# Nanobody mutations against a DUF1841 family protein

The target, a DUF1841 family protein from Pseudomonadota: MNKYNPLKATEPEEWLACDESERMALINRFHLDSCADVPEGAENMHATVHLIVENQLAEGFESVSAAISKLVFQGMDRHEAIHAVGAVLSEEMFELYRGSNAQWDQNKYDKRLDKLSAMRWRKGKW

The starting nanobody, numbered sequentially like the target: DVQLQESGGGLVQAGGSLRLSCAASGSTLSIVIMGWWRQAPGKEREFVARILDGRNTNLADSVKGRFTISIDSAENTLALQMNRLKPEDTAVYYCFAFATTQYWGQGTQVTVSS

Modelled complex:
Amino acid sequence: MNKYNPLKATEPEEWLACDESERMALINRFHLDSCADVPEGAENMHATVHLIVENQLAEGFESVSAAISKLVFQGMDRHEAIHAVGAVLSEEMFELYRGSNAQWDQNKYDKRLDKLSAMRWRKGKW
Amino acid sequence: DVQLQESGGGLVQAGGSLRLSCAASGSTLSIVIMGWWRQAPGKEREFVARILDGRNTNLADSVKGRFTISIDSAENTLALQMNRLKPEDTAVYYCFAFATTQYWGQGTQVTVSS
């Protein structure tokens, strides 16, 4: 894979054939080329969350693919949809880190993704 | 997918030390969170320590000052240094990682004799 474009679906086998450092480099290149304005010091985490969502899609997580398809059907582009899923992911990941006894709750993540919609995203109610 | 393999468990006298290691391998190794949980016989699995992005650590109150968590990012290897071990630390210790979802190792037995 020579170039990454989040506006288009990736081929799972091609994506997973890249090593992780290459996948990260492809994502970072996209953000530079698109003039993405990421806060200083947040570039790595932004790219990491983006990477995890693409990895979940390539690994066949149906909750993620269904959420992306729904958001795109509702008028978001795929890159914006990845950001919406990534926002939910970021919150669930940080609950995992900050909670003393917290474990990853796949059902909670899946249910939050089910509730995503373009309207809820734009209203900040995701 | 991520596979986790623990090592370093065993039998140790109270007051002694052990170092656990967890090696990660697989196709999606952007591991953001790694850590250790433990389960004693007849008890629920409980949190021991975690590390975010190789830097920010969090330890359970019961092990603070005795245990240290670290990661060797070059080898994707998590370590738990356990000092001043007590019989209460006897448990199966499980490596934990979050990448695309959570992943667990098979566990390694730590037994602390009095």

All structures and binding changes here come from computer predictions rather than laboratory measurements.

## Step 1: T to V at position 28, L to Y at position 52

Q: Binder T28 in CDR1 grazes target L16, E20, R23 and N55, while L52 in CDR2 rests against target F94 and Y97. Which is predicted to bind more tightly, this variant or the starting design?

A: The variant, which becomes the reference, the best design so far. V28's backbone hydrogen-bonds to target E20, and Y52 keeps both neighbours. A ring may suit that aromatic patch, but either mutation could be responsible.

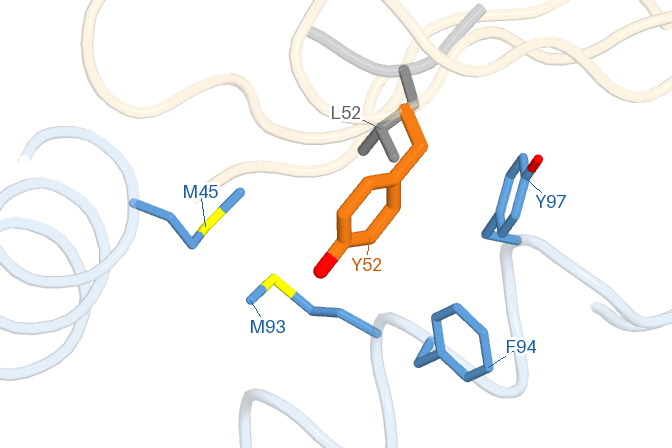
L to Y at position 52 near target F94 and Y97, with the old side chain gray, the new orange and target residues blue. The close-ups each come from a single predicted structure, whose polar contacts are dashed; a bond that most other predictions lack is treated as absent in the text.

## Step 2: L to N at position 29, S to R at position 30

Q: In CDR1, L29 lies against target E20 and S21, S30 touches target L51, and both hydrogen-bond to E20. Is predicted binding preserved, improved or reduced?

A: Greatly reduced. The model finds no reliable placement for the binder, so contacts cannot explain the loss.

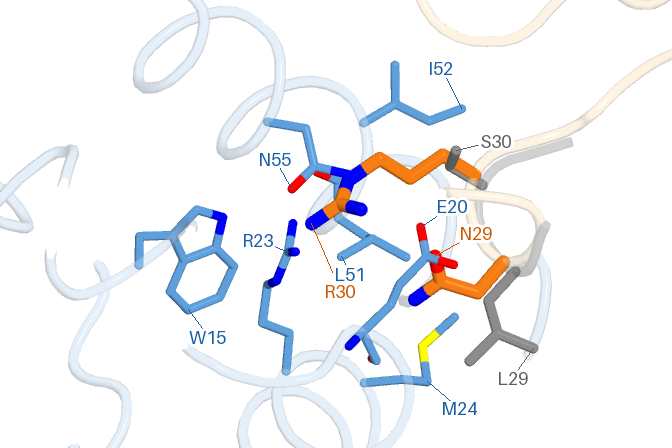
The mutations at 29 and 30, overlaid on the reference pose near target E20, R23 and L51.

## Step 3: G to L at position 26, S to I at position 27

Q: These CDR1 residues only brush target E20. Would the variant be expected to outcompete the reference?

A: No, it would plausibly lose badly, and its placement is uncertain. The loop may need small, flexible residues here.

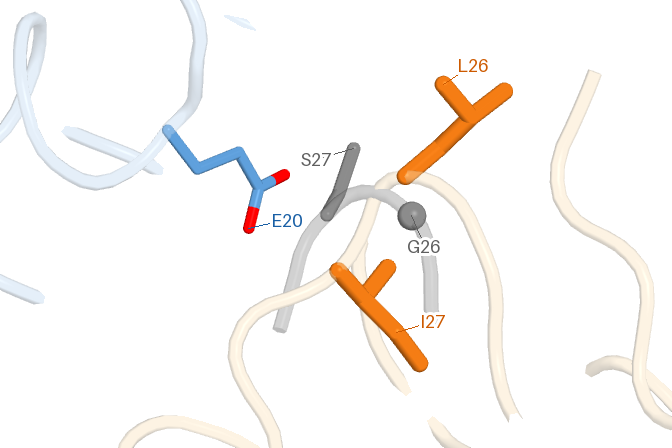
The mutations at 26 and 27 near target E20.

## Step 4: V to L at position 32, T to H at position 100

Q: V32 in CDR1 touches target M93. T100 in CDR3 sits against target N55, Q56 and E59, hydrogen-bonding to the last two. Do these mutations make a better predicted binder?

A: No, a much worse one. L32 adds target M45, T48 and I52. H100 reaches target F61 but lacks the E59 bond, and binder T101 loses its bond to target Q106. Either larger side chain may crowd the interface.

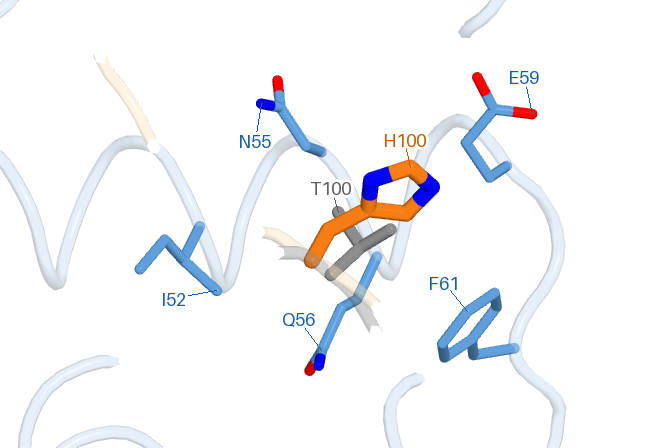
T to H at position 100 near target N55, Q56, E59 and F61.

## Step 5: L to I at position 29, F to L at position 96

Q: L29 contacts target E20 and S21, and F96 in CDR3 leans on target L96. Would these mutations disrupt modelled binding?

A: Yes, severely, leaving no trustworthy pose. Removing the ring may leave a gap beside target L96, though the two mutations cannot be separated.

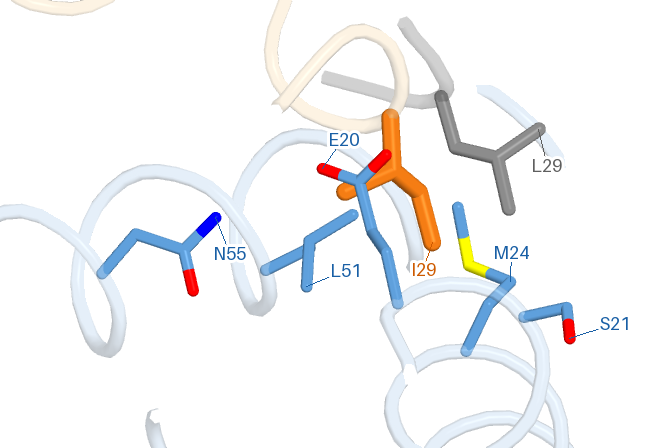
L to I at position 29, overlaid on the reference pose near target E20 and S21.

## Step 6: R to K at position 50, Y to N at position 52

Q: R50 in CDR2 hydrogen-bonds to the backbone of target L96, Y97 and G99, and Y52 lies against target F94 and Y97. Is the variant or the reference predicted to bind more tightly?

A: The reference. K50 keeps the L96 and Y97 bonds, while N52 bonds to the Y97 backbone but loses F94. A small polar residue at 52 may cover this hydrophobic patch poorly.

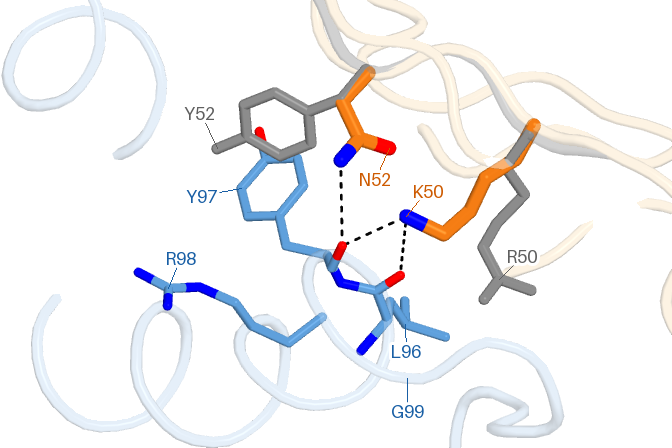
The mutations at 50 and 52 near target L96, Y97 and G99.

## Step 7: L to N at position 29, R to N at position 50

Q: L29 touches target E20 and S21, and R50 bonds to the backbone of target L96, Y97 and G99. Does predicted binding hold, rise or fall?

A: It rises, and both mutations enter the reference. N29 touches target D19 and forms a backbone-to-backbone bond with E20. N50 retains the L96 and Y97 bonds, suggesting that a compact, neutral donor suffices. Binder S30 now bonds to target R23, and V32 trades target M93 for I52. Evidently, N29 does not fail in every setting.

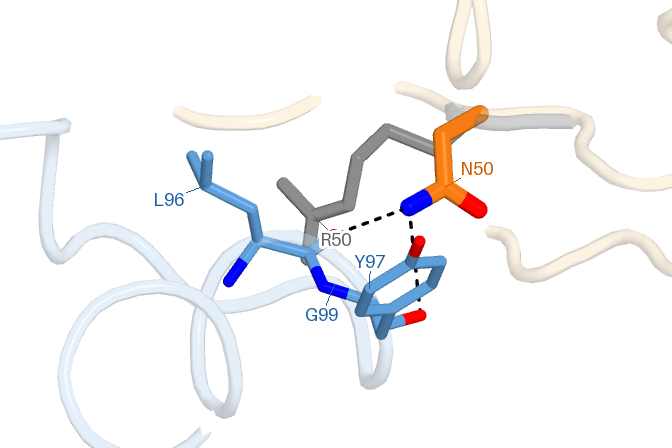
R to N at position 50 near target L96, Y97 and G99.

## Step 8: N to K at position 29, Y to L at position 52

Q: N29 contacts target D19 and E20, and Y52 rests on target Y97. Would this variant be expected to outcompete the reference?

A: Plausibly not; they look evenly matched, so the reference stays. K29 keeps a backbone bond to target E20, and L52 still covers Y97. Position 52 may need hydrophobic bulk more than a ring.

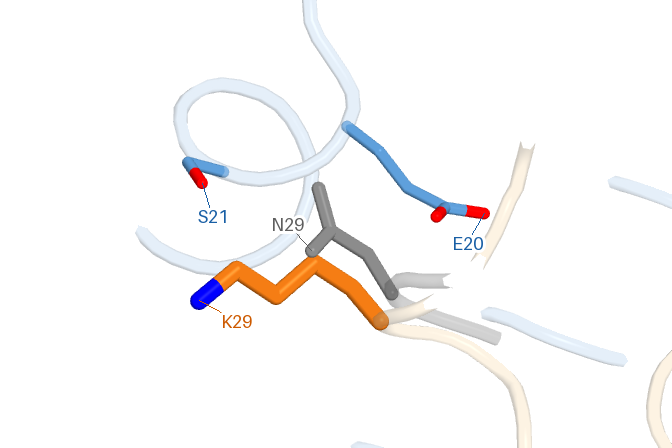
N to K at position 29 near target E20 and S21.

## Step 9: F to S at position 98, T to S at position 100

Q: F98 in CDR3 nestles against target M93, L96 and W104. T100 touches target N55, Q56, E59 and F61. Is the variant a better binder in the model?

A: No, a far worse one, without a dependable pose. Serine at 98 probably leaves a hydrophobic pocket unfilled.

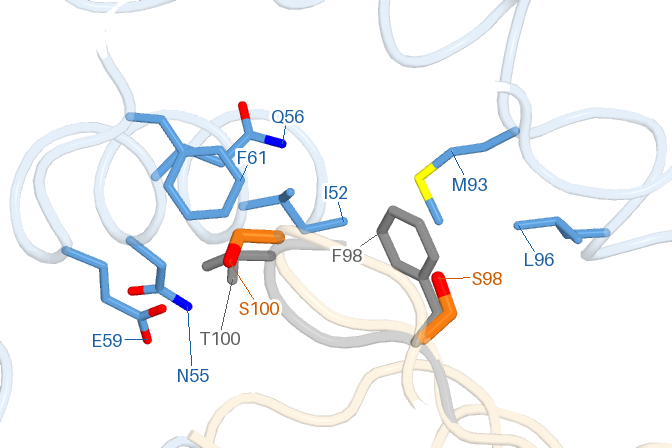
The mutations at 98 and 100, overlaid on the reference pose near target Q56, M93 and L96.

## Step 10: Y to F at position 52, T to L at position 100

Q: Y52 contacts target Y97, while T100 bonds to target Q56 and E59 and touches F61. Would these mutations disrupt predicted binding?

A: Yes, heavily. F52 keeps target Y97 and adds M45, but L100 loses E59 and F61. Like histidine, leucine may be too large at 100.

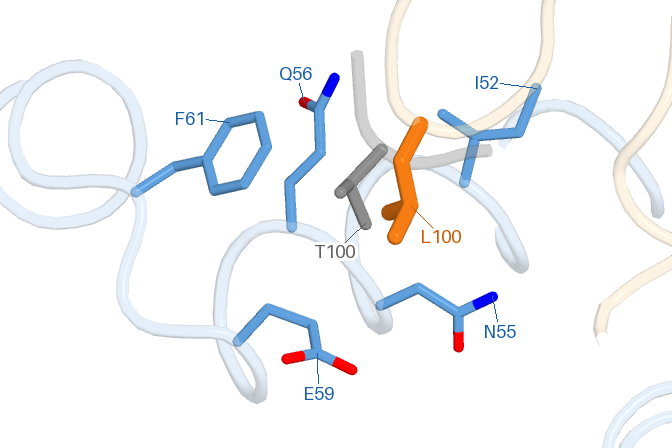
T to L at position 100 near target Q56, E59 and F61.

## Step 11: V to Y at position 32, T to Q at position 101

Q: V32 meets target I52. T101 in CDR3 touches target F61 and hydrogen-bonds to target W104 and Q106. Which has the tighter predicted binding, variant or reference?

A: The reference. Y32 adds target T48 and a bond to E20, but Q101 keeps only the F61 contact. The lost bonds, or bulk at 32, may outweigh the gains.

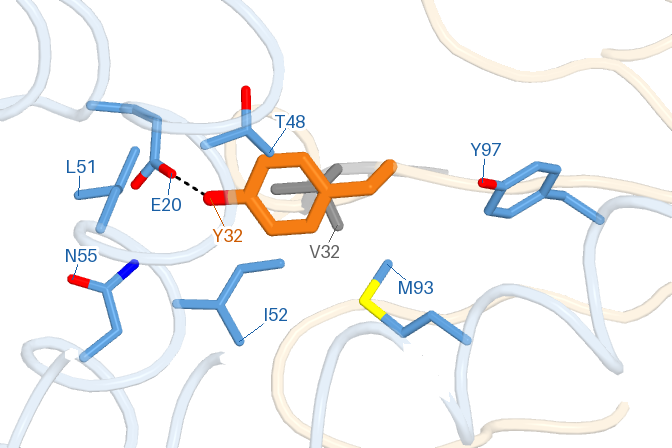
V to Y at position 32 near target E20, T48 and I52.

## Step 12: V to I at position 32, Y to M at position 103

Q: V32 touches target I52, and Y103 in CDR3 skims target E59. Is modelled binding preserved, improved or reduced?

A: Sharply reduced. I32 shifts to target M45, T48 and M93, and M103 makes no lasting contact. Position 32 may have little spare room, although each enlargement comes with a second mutation.

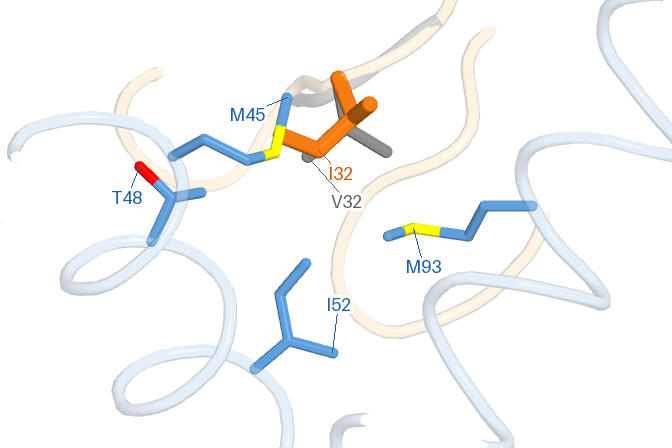
V to I at position 32 near target M45, T48, I52 and M93.

## Step 13: N to T at position 58, F to Y at position 98

Q: N58 in CDR2 bonds to the backbone of target Y97, and F98 sits against target M93, L96 and W104. Is the variant predicted to outcompete the reference?

A: No, it would plausibly lose by far, and the model cannot settle on a pose. The pocket may reject a hydroxyl, or T58 may miss the backbone bond.

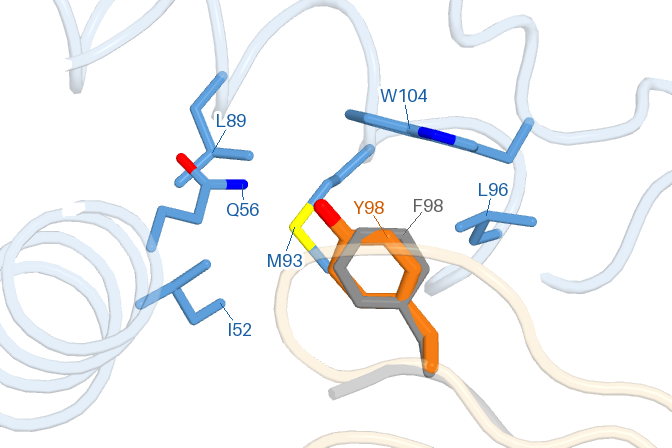
F to Y at position 98, overlaid on the reference pose near target M93, L96 and W104.

## Step 14: F to V at position 98, T to V at position 100

Q: F98 contacts target M93, L96 and W104, and T100 bonds to target Q56 and E59. Do two valines make a better predicted binder?

A: No, a much worse one, with no reliable placement. Valine is hydrophobic but probably too short to replace the ring at 98.

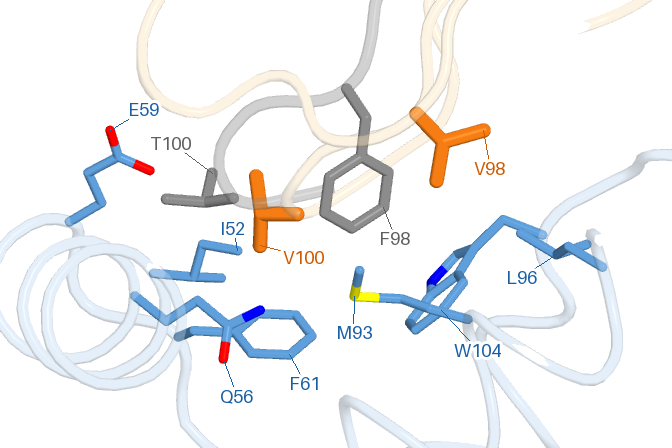
The mutations at 98 and 100 near target Q56, E59, M93 and W104.

## Step 15: S to V at position 30, F to T at position 98

Q: S30 hydrogen-bonds to target R23, and F98 occupies the pocket at target M93, L96 and W104. Would these mutations disrupt computed binding?

A: Yes, drastically. The binder adopts another pose, where V30 only grazes target E20 and T48, and T98 hardly reaches M93. This fits an anchoring role for F98.

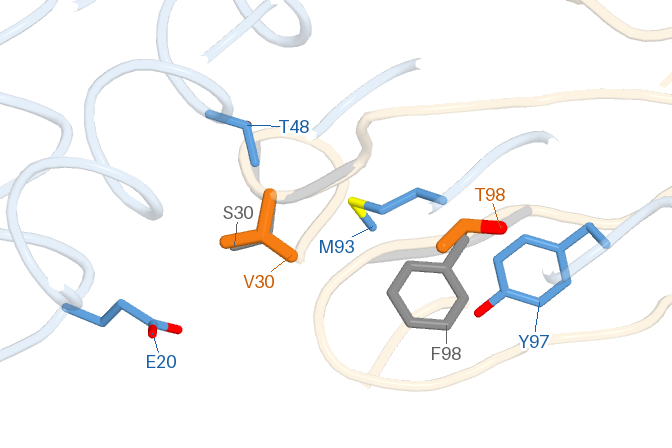
The mutations at 30 and 98 near target E20, T48 and M93.

## Step 16: N to S at position 58, T to P at position 100

Q: N58 bonds to the backbone of target Y97, and T100's backbone bonds to target Q56. Does the variant or the reference bind more tightly in the model?

A: The reference, by a wide margin; the variant has no credible pose. Proline cannot donate a backbone hydrogen bond, and serine may be too short at 58.

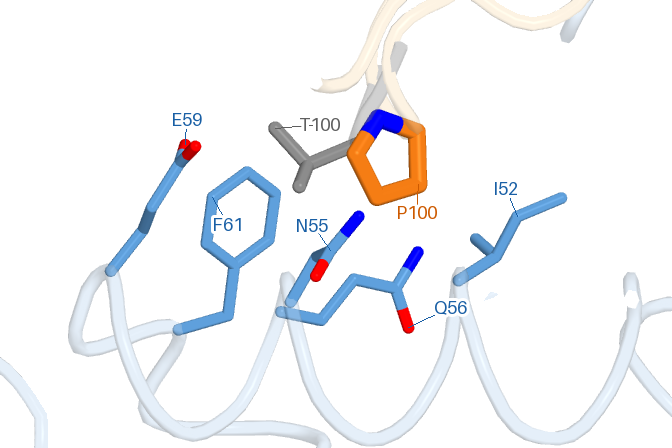
T to P at position 100, overlaid on the reference pose near target Q56 and E59.

## Step 17: S to R at position 30, T to V at position 100

Q: S30 bonds to target R23, and T100 contacts target N55, Q56, E59 and F61. Is predicted binding preserved, improved or reduced?

A: Improved, and both mutations are kept. R30 forms a salt bridge with target E20 and touches L51, while binder V28 and N29 bond to target R23. V100 loses E59 but retains the other contacts and the Q56 backbone bond, so threonine's shape may matter more than its hydroxyl. This points to V98 as the trouble in step 14. R30's different fate in step 2 is unexplained, though positions 50 and 100 differ there.

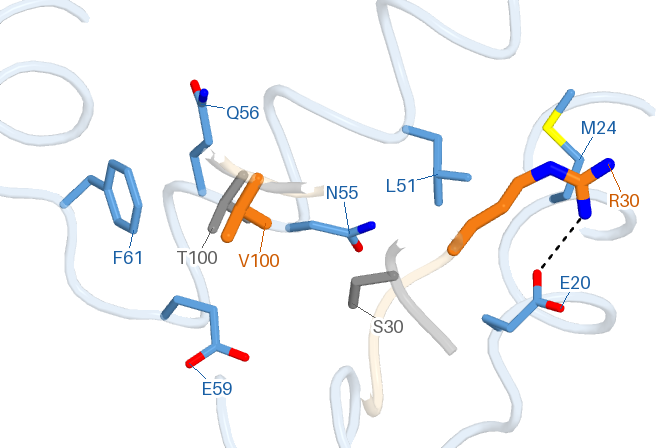
The mutations at 30 and 100 near target E20, L51, Q56 and F61.

## What the target wants from a binder

The step 17 variant is the best overall, with a confidently modelled interface and far better predicted binding than the start: DVQLQESGGGLVQAGGSLRLSCAASGSVNRIVIMGWWRQAPGKEREFVANIYDGRNTNLADSVKGRFTISIDSAENTLALQMNRLKPEDTAVYYCFAFAVTQYWGQGTQVTVSS

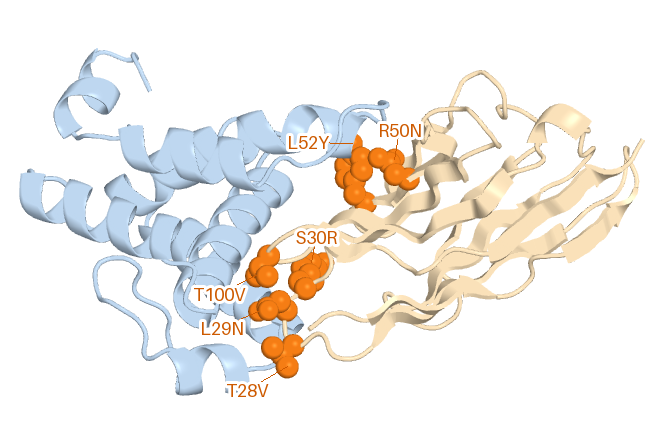
The final complex, with the target pale blue, the binder pale orange and mutated side chains as orange spheres.

Because the mutations come in pairs, preferences at single positions are inferences. In CDR3, the predictions favor F98 against target M93, L96 and W104, a small branched residue at 100 beside target Q56 and F61, and T101 bonding to target W104 and Q106.

In CDR2, they favor asparagines at 50 and 58 for the exposed backbone around target Y97, and tyrosine or leucine at 52 to cover its ring. In CDR1, they favor V28 and N29 beside target R23, a positive R30 facing target E20, and a compact V32 against target I52.

The predictions argue against replacing F98, enlarging position 32, or putting leucine, histidine or proline at 100. Bulky residues at 26 and 27 also look unwelcome, even though those positions scarcely meet the target.